# Side-chain edits in a minibinder against a viral ankyrin repeat protein

The target was an ankyrin repeat domain protein from an unclassified virus.

Target sequence: MSAVQAIDAKKPLTTWDCTLAAEKGDLDQLRRLIDQGCPHNESASCQAAWRGDLATLQYLQAQGCAWTESTSAFAVAGNHFEALKWLVSQGCPIGMTTLNEVMAQNNTEMTLWVRNRIRSALQ

Starting binder sequence: SYEELEERIRRRIRETAEAIHELLNRIGSLLSERAGRRLVKIYIAAMLSLYRIYGIMKRRAAAQ

Structure prediction before any mutation:
């Protein structure tokens, strides 16, 4: 217990610690946090998607981090077509939130790609 | 210049996100699990809207 007294300012890790590391693009910090048992949720993958950070997305997938349609929408908001394609190839959901976002981005190739995916799902 | 505008937008987004994350981190350990899950959904929606607005502003500046 004595050694802990000097570092007693250490607080419980929360999902926001992982989300902040992902938002900063600090994969080394994210690895350290998760090694310590830091919980995580889709907000971390959303931030990595907005950065187009494939290395962090691949790491989070390996750790079982949840993905939602928001994750793909963030990749669109960041204008990261390669990250979007990778996410969908790995089973990330895509739907109306992502479509609405891509229509605002003025990226013709990505817009057509998203529309085709959603059109296929409606069949 | 366009580069200067884009850098200011990125800096504002980063500063806003950092302030939000620090606040959520301080409060998050005090919330019930249900309240925490609702906060995550609100955070995601708010951040997506923020990023969309800045993307629109960035494209308008680039078109000039």
């Amino acid at each position: 217990m004595s050694a802990v007294q000097a570092i007693d300012a250490k607080k419980p890790l929360t999902t926001w610690d992982c989300t902040l590391a992902a938002e900063k693009g600090d994969l080394d910090q994210l690895r350290r946090l998760i090694d310590q048992g830091c919980p995580h949720n889709e907000s971390a993958s959303c931030q990595a998607a907005w950065r187009g950070d494939l290395a962090t997305l691949q790491y989070l997938q390996a750790q079982g981090c949840a993905w939602t349609e928001s994750t793909s929408a963030f990749a669109v908001a960041g204008n990261h077509f390669e990250a979007l394609k990778w996410l969908v190839s790995q089973g990330c959901p895509i739907g109306m939130t992502t479509l609405n976002e891509v229509m605002a981005q003025n990226n013709t190739e990505m817009t057509l790609w998203v529309r085709n995916r959603i059109r296929s799902a409606l069949q | 210049s366009y580069e200067e505008l884009e850098e200011r937008i990125r800096r504002r987004i980063r500063e806003t996100a950092e302030a939000i994350h620090e606040l959520l981190n301080r409060i998050g350990s005090l919330l019930s699990e249900r309240a925490g899950r609702r906060l995550v959904k609100i955070y995601i929606a708010a951040m997506l809207s923020l990023y969309r607005i800045y993307g629109i502003m960035k494209r308008r500046a680039a078109a000039q």

All structures and binding outcomes described here were computed, and none was measured experimentally.

## 1. L39Y/Y43L/L48N

After L39Y/Y43L/L48N, all in the binder's second helix, the predicted interface was far less stable, and the starting design remained the incumbent. Binder Y43 had rested against target W16, T19 and S43 and hydrogen-bonded to Q47. Binder L48 had covered target A73, F74 and E101, while L39 had no persistent partner. The variant could not be placed reliably. Losing the tyrosine's ring and hydroxyl, or setting a polar amide against a largely nonpolar patch, could each have been responsible.

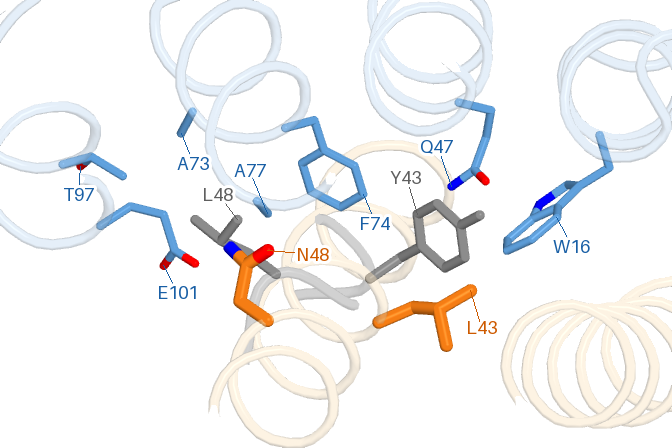
L48N and Y43L near target W16, Q47 and F74, with old side chains in gray, new ones in orange and target residues in blue. Each close-up shows one of several predicted models, with close polar atoms joined by dashes; the text follows the consensus of the predictions, so the two can differ.

## 2. L24V/L39F/I44M

Relative to the incumbent, L24V/L39F/I44M gave a roughly equivalent predicted binder and was not retained. Valine at binder position 24 still reached target W16, and methionine at 44 still lay against target E42, S43 and F74. Binder F39 gained contact with W16, but binder N25 lost both its contact with that ring and its hydrogen bond to target D17. These exchanges among nonpolar residues appeared tolerable, perhaps because gains and losses cancelled.

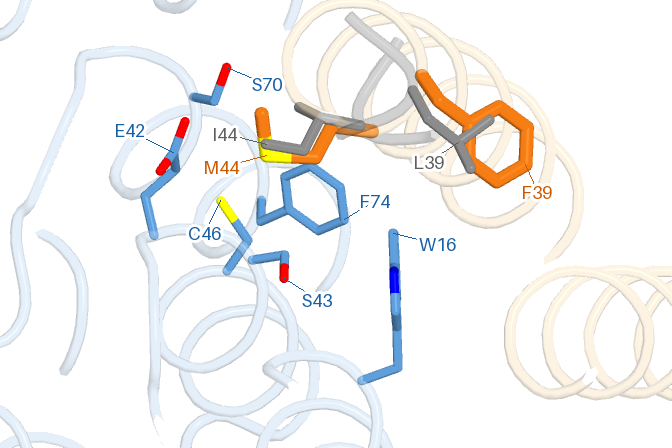
I44M and L39F with target W16, E42, S43 and F74.

## 3. Y51V

Y51V was expected to lower affinity sharply and was discarded. From the second helix, binder Y51 had lain against target Q47, W50 and F74 while hydrogen-bonding to Q47. No dependable binding mode emerged with valine, which is nonpolar but probably too short to span those residues and has no side-chain hydrogen-bonding group.

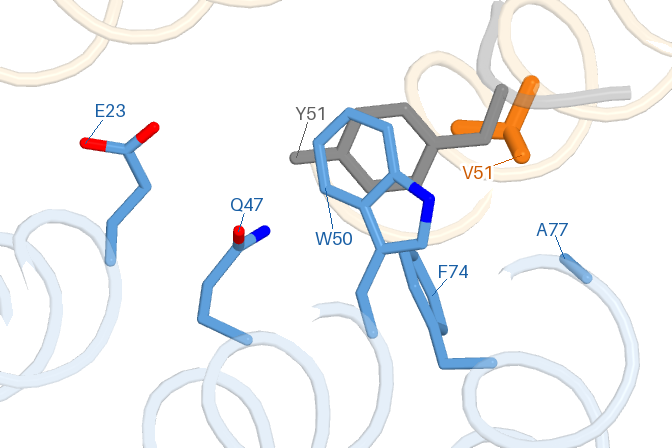
Y51V beside target Q47, W50 and F74.

## 4. N25D/L30E/S49I

The modelled interface after N25D/L30E/S49I was about as stable as before, so the incumbent stood. In the first helix, binder N25 had hydrogen-bonded to target T14 and D17 and touched W16. Aspartate instead formed a salt bridge with target K11, plausibly an even trade. Binder H21 also exchanged contact with target E23 for W16. Binder positions 30 and 49 had no lasting contact before or after.

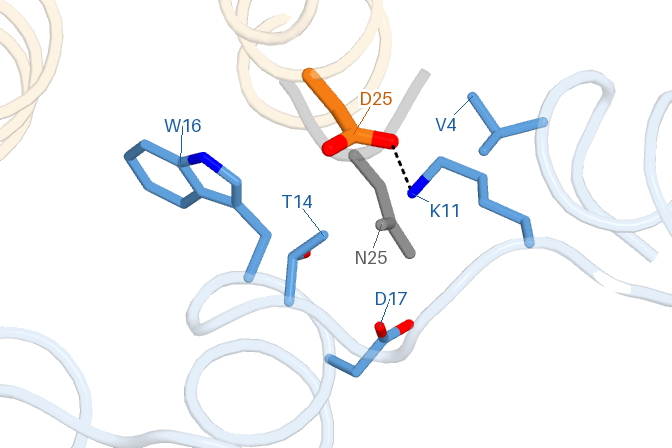
N25D among target K11, T14, W16 and D17.

## 5. L48Y

L48Y made a poorer predicted binder than the incumbent and was dropped. The tyrosine kept leucine's contacts with target A73 and F74 and formed a hydrogen bond to E101. Elsewhere, however, binder H21, N25 and R52 lost their packing against target E23, W16 and A104, respectively. The larger ring may have disturbed the seating of both helices by more than the new bond could repay.

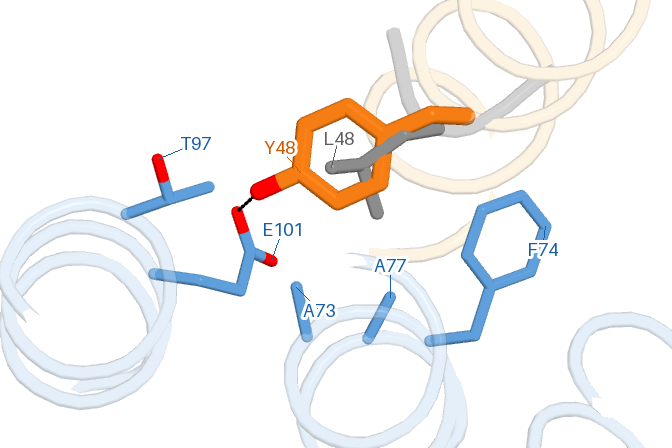
L48Y against target A73, F74 and E101.

## 6. Y51S

Y51S was expected to reduce affinity greatly and was not kept. Its complex could not be modelled with confidence. Serine retains a hydroxyl but holds it close to the backbone, so it probably could neither reach target Q47 nor replace the ring against W50 and F74.

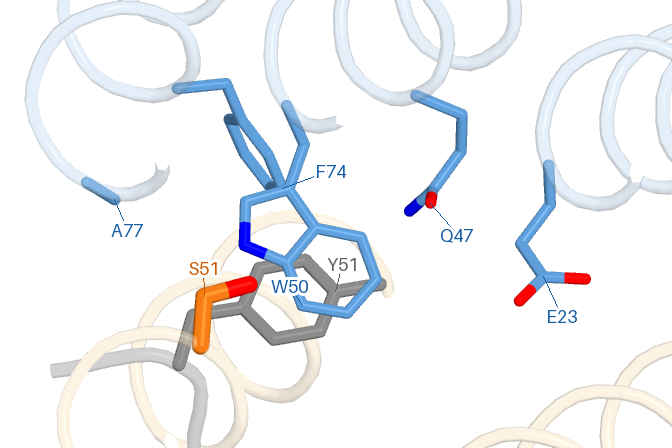
Y51S with target Q47, W50 and F74.

## 7. I13L/H21S

With I13L/H21S, both in the first helix, the predicted interface was far more stable, and this design became the incumbent. Leucine at 13 preserved the contact with target W50. Binder H21 had leaned on target T19, L20 and E23, whereas serine touched L20 and hydrogen-bonded to E23.

Binder R10 now met target W50 and bonded to the G78 backbone. Binder Y43 gained a hydrogen bond to target E23 while leaving T19, and binder R59 released target Q105. The smaller serine may have let the helix settle more favorably, although neither edit was tested alone.

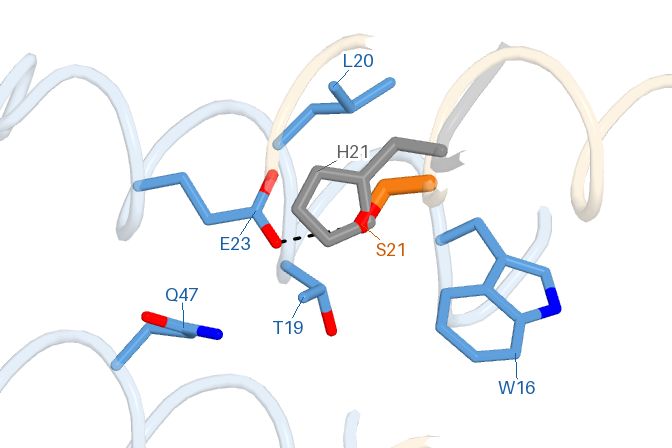
H21S near target T19, L20 and E23.

## 8. R52L

R52L yielded a better predicted binder than the incumbent and was carried forward. In the second helix, the arginine had touched target E101 and A104 and formed a salt bridge with E101. Leucine kept only the packing against E101. Binder R10 gained hydrogen bonds to target H80 and the W50 backbone, and binder V40 reached target N41, while binder Y51 and R59 gave up some contacts. The salt bridge was apparently dispensable, perhaps because such pairs often barely repay the cost of shedding water and immobilizing a long side chain.

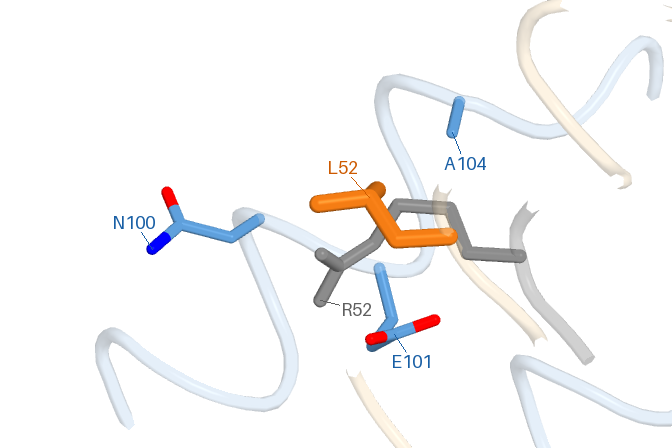
R52L beside target E101 and A104.

## 9. R10K/Y51F/K58A

R10K/Y51F/K58A was expected to weaken binding severely and was rejected. No reliable pose was found. Lysine offers fewer hydrogen-bond donors than binder R10, which had engaged target H80 and the W50 and G78 backbones. Phenylalanine at 51 lacks the hydroxyl that had bonded to target Q47. Binder K58 had only grazed target Q105, making the other two edits the likelier causes.

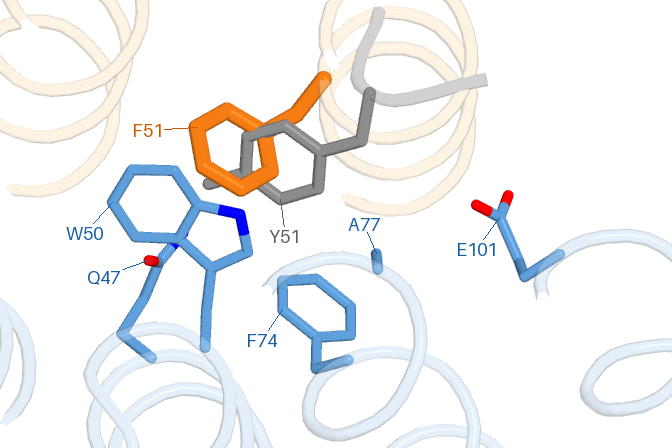
Y51F overlaid on the earlier pose, with target Q47, W50 and F74.

## 10. E4K/S21Q/L52R

The computed interface after E4K/S21Q/L52R was much less stable, and the incumbent was retained. Glutamine at 21 still touched target L20 but lost serine's hydrogen bond to E23. Arginine at 52 recovered its salt bridge with target E101, and binder position 4 remained out of contact. Binder R10 lost its hold on target W50 and G78, while binder E18 approached the like-charged target E23. Undoing R52L probably contributed, and the longer side chain at 21 may have displaced the first helix.

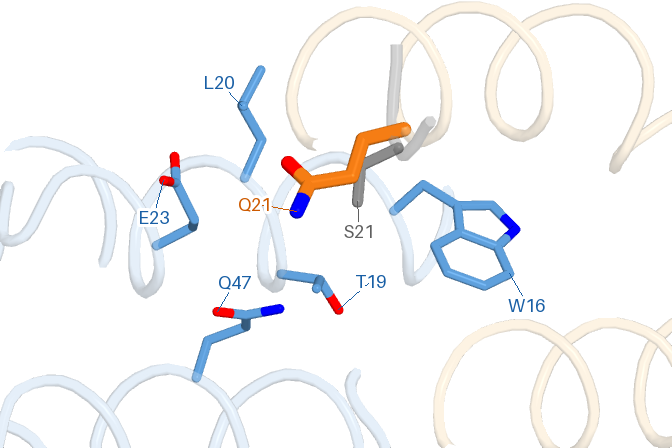
S21Q near target L20 and E23.

## 11. E6F/R11E/E33R

Compared with the incumbent, E6F/R11E/E33R produced a better predicted binder, which took its place. None of the original residues had made a stable contact. Afterwards binder F6, in the first helix, lay against target W50, while binder E11 and R33 still had no partner.

The pose also shifted. Binder R10 left target W50 and G78 for a salt bridge with E23, and binder R14 reached target L20. Aromatic packing on W50 offered the most direct explanation, but the two charge reversals could also have contributed.

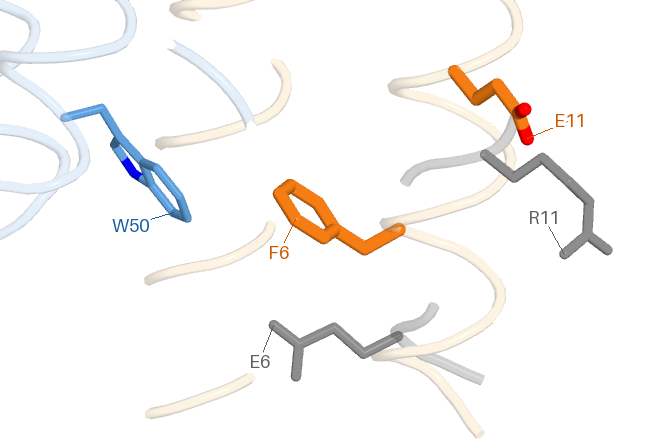
E6F and R11E with target W50, the old binder overlaid on the new pose.

## 12. Y51G

Y51G was expected to cost a great deal of affinity and was set aside. Glycine removed the side chain that had joined target Q47, W50 and F74, and no credible complex was obtained. It may also have loosened the helix, but the similar results with valine and serine pointed to the missing tyrosine.

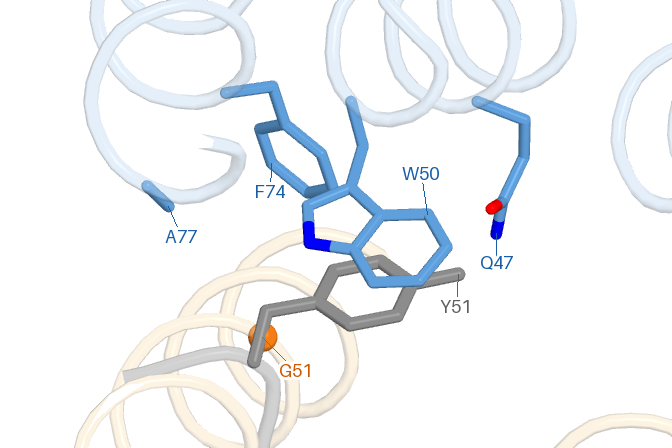
Y51G overlaid on the earlier pose, beside target Q47, W50 and F74.

## 13. F6K/M47T/Y51F

Following F6K/M47T/Y51F, the predicted interface was far less stable, and the edits were not adopted. The variant's placement was uncertain. It lacked the binder F6 ring on target W50, the binder M47 side chain on target F74, and the hydroxyl bonded to target Q47. Both designs containing Y51F thus fared badly, which suggested a role for the hydroxyl without isolating it.

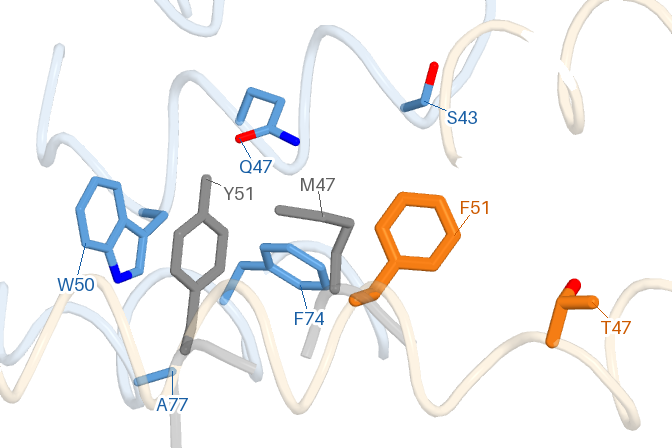
Y51F and M47T overlaid on the earlier pose, near target Q47, W50 and F74.

## 14. Y43W

Y43W made a far poorer predicted binder than the incumbent and was discarded. Binder Y43 had fitted among target W16, T19 and S43 while bonding to Q47, and tryptophan gave no trustworthy pose. Aromatic character alone seemed insufficient: the indole is bulkier and presents its hydrogen-bond donor in a different place.

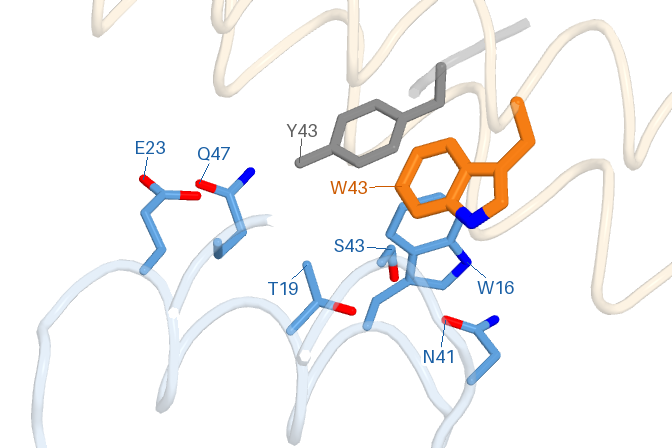
Y43W overlaid on the earlier pose, among target W16, T19, S43 and Q47.

## 15. E18L/K41Y

E18L/K41Y was expected to lower affinity steeply and was not retained. Binder E18 had touched target W16 while lying near the like-charged D17, and binder K41 had no regular partner. Leucine might have relieved that repulsion, yet the variant could not be positioned confidently. The contacts did not explain this result.

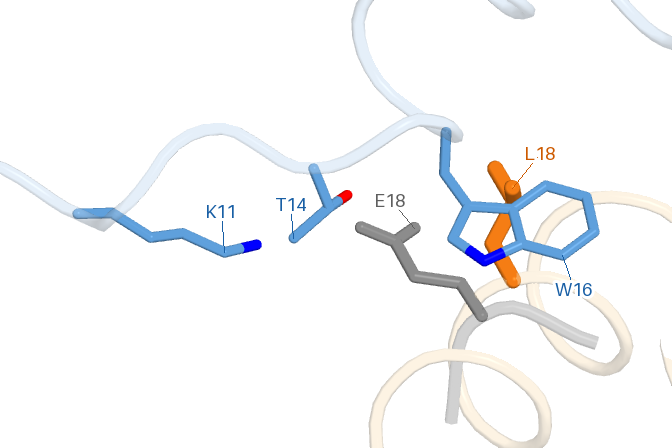
E18L overlaid on the earlier pose, near target K11, T14 and W16.

## 16. I44E

The modelled interface after I44E was much less stable, leaving the incumbent unchanged. Binder I44 had sat against target E42, S43 and F74, and glutamate yielded no well-defined binding mode. A carboxylate there would probably be repelled by E42 and poorly solvated beside F74, consistent with the earlier tolerance of uncharged methionine.

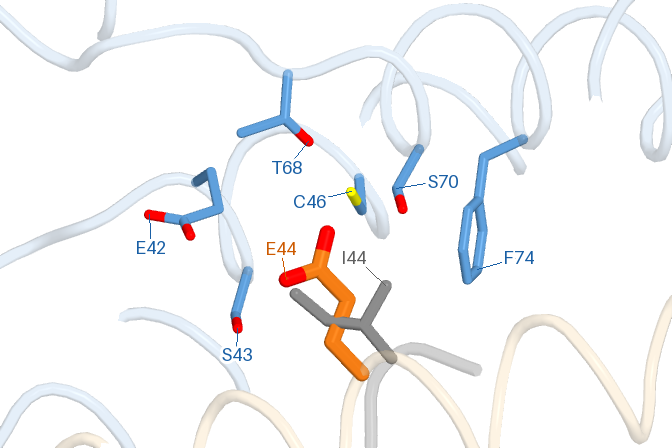
I44E beside target E42, S43 and F74.

## 17. V40L/Y43I

Relative to the incumbent, V40L/Y43I gave a much weaker predicted binder and was rejected. No convincing pose was obtained. Binder V40 had only brushed target N41, whereas binder Y43 had engaged target W16, T19, S43 and Q47. Loss of the tyrosine was the likelier cause, although crowding by the larger leucine could not be excluded.

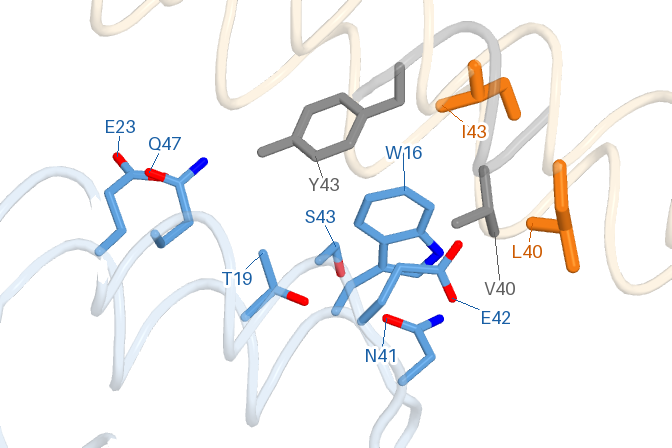
Y43I and V40L overlaid on the earlier pose, with target W16, N41 and Q47.

## The final design and what the predictions favored

The best design was design 11, which carried E6F/R11E/I13L/H21S/E33R/R52L relative to the start. It was predicted to bind far better than the starting design, with a confidently modelled interface.

Final binder sequence: SYEELFERIRERLRETAEAISELLNRIGSLLSRRAGRRLVKIYIAAMLSLYLIYGIMKRRAAAQ

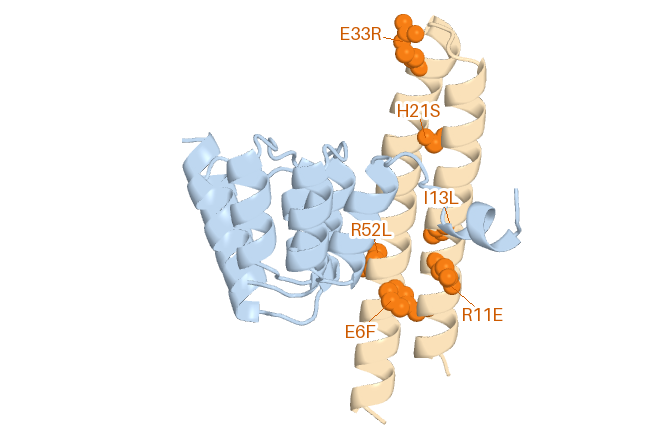
The final complex, with the target in pale blue, the binder in pale orange and side chains that differ from the start as orange spheres.

The predictions favored a second helix with tyrosines at binder positions 43 and 51, both hydrogen-bonded to target Q47, the former lying against W16 and the latter against W50 and F74. Every design that replaced either fared far worse. Around them, nonpolar binder I44, M47 and L48 covered target F74. Methionine appeared acceptable at 44, and leucine was preferred to arginine at 52.

The first helix was more adaptable. The favored arrangement set binder F6 against target W50, paired binder R10 and R14 with target E23, and placed the small binder S21 against target W16, although the edits at 6 and 21 were never tested alone. The predictions argued against a negative charge at binder position 44, a bulky tyrosine at 48, tryptophan at 43 and small side chains at 51.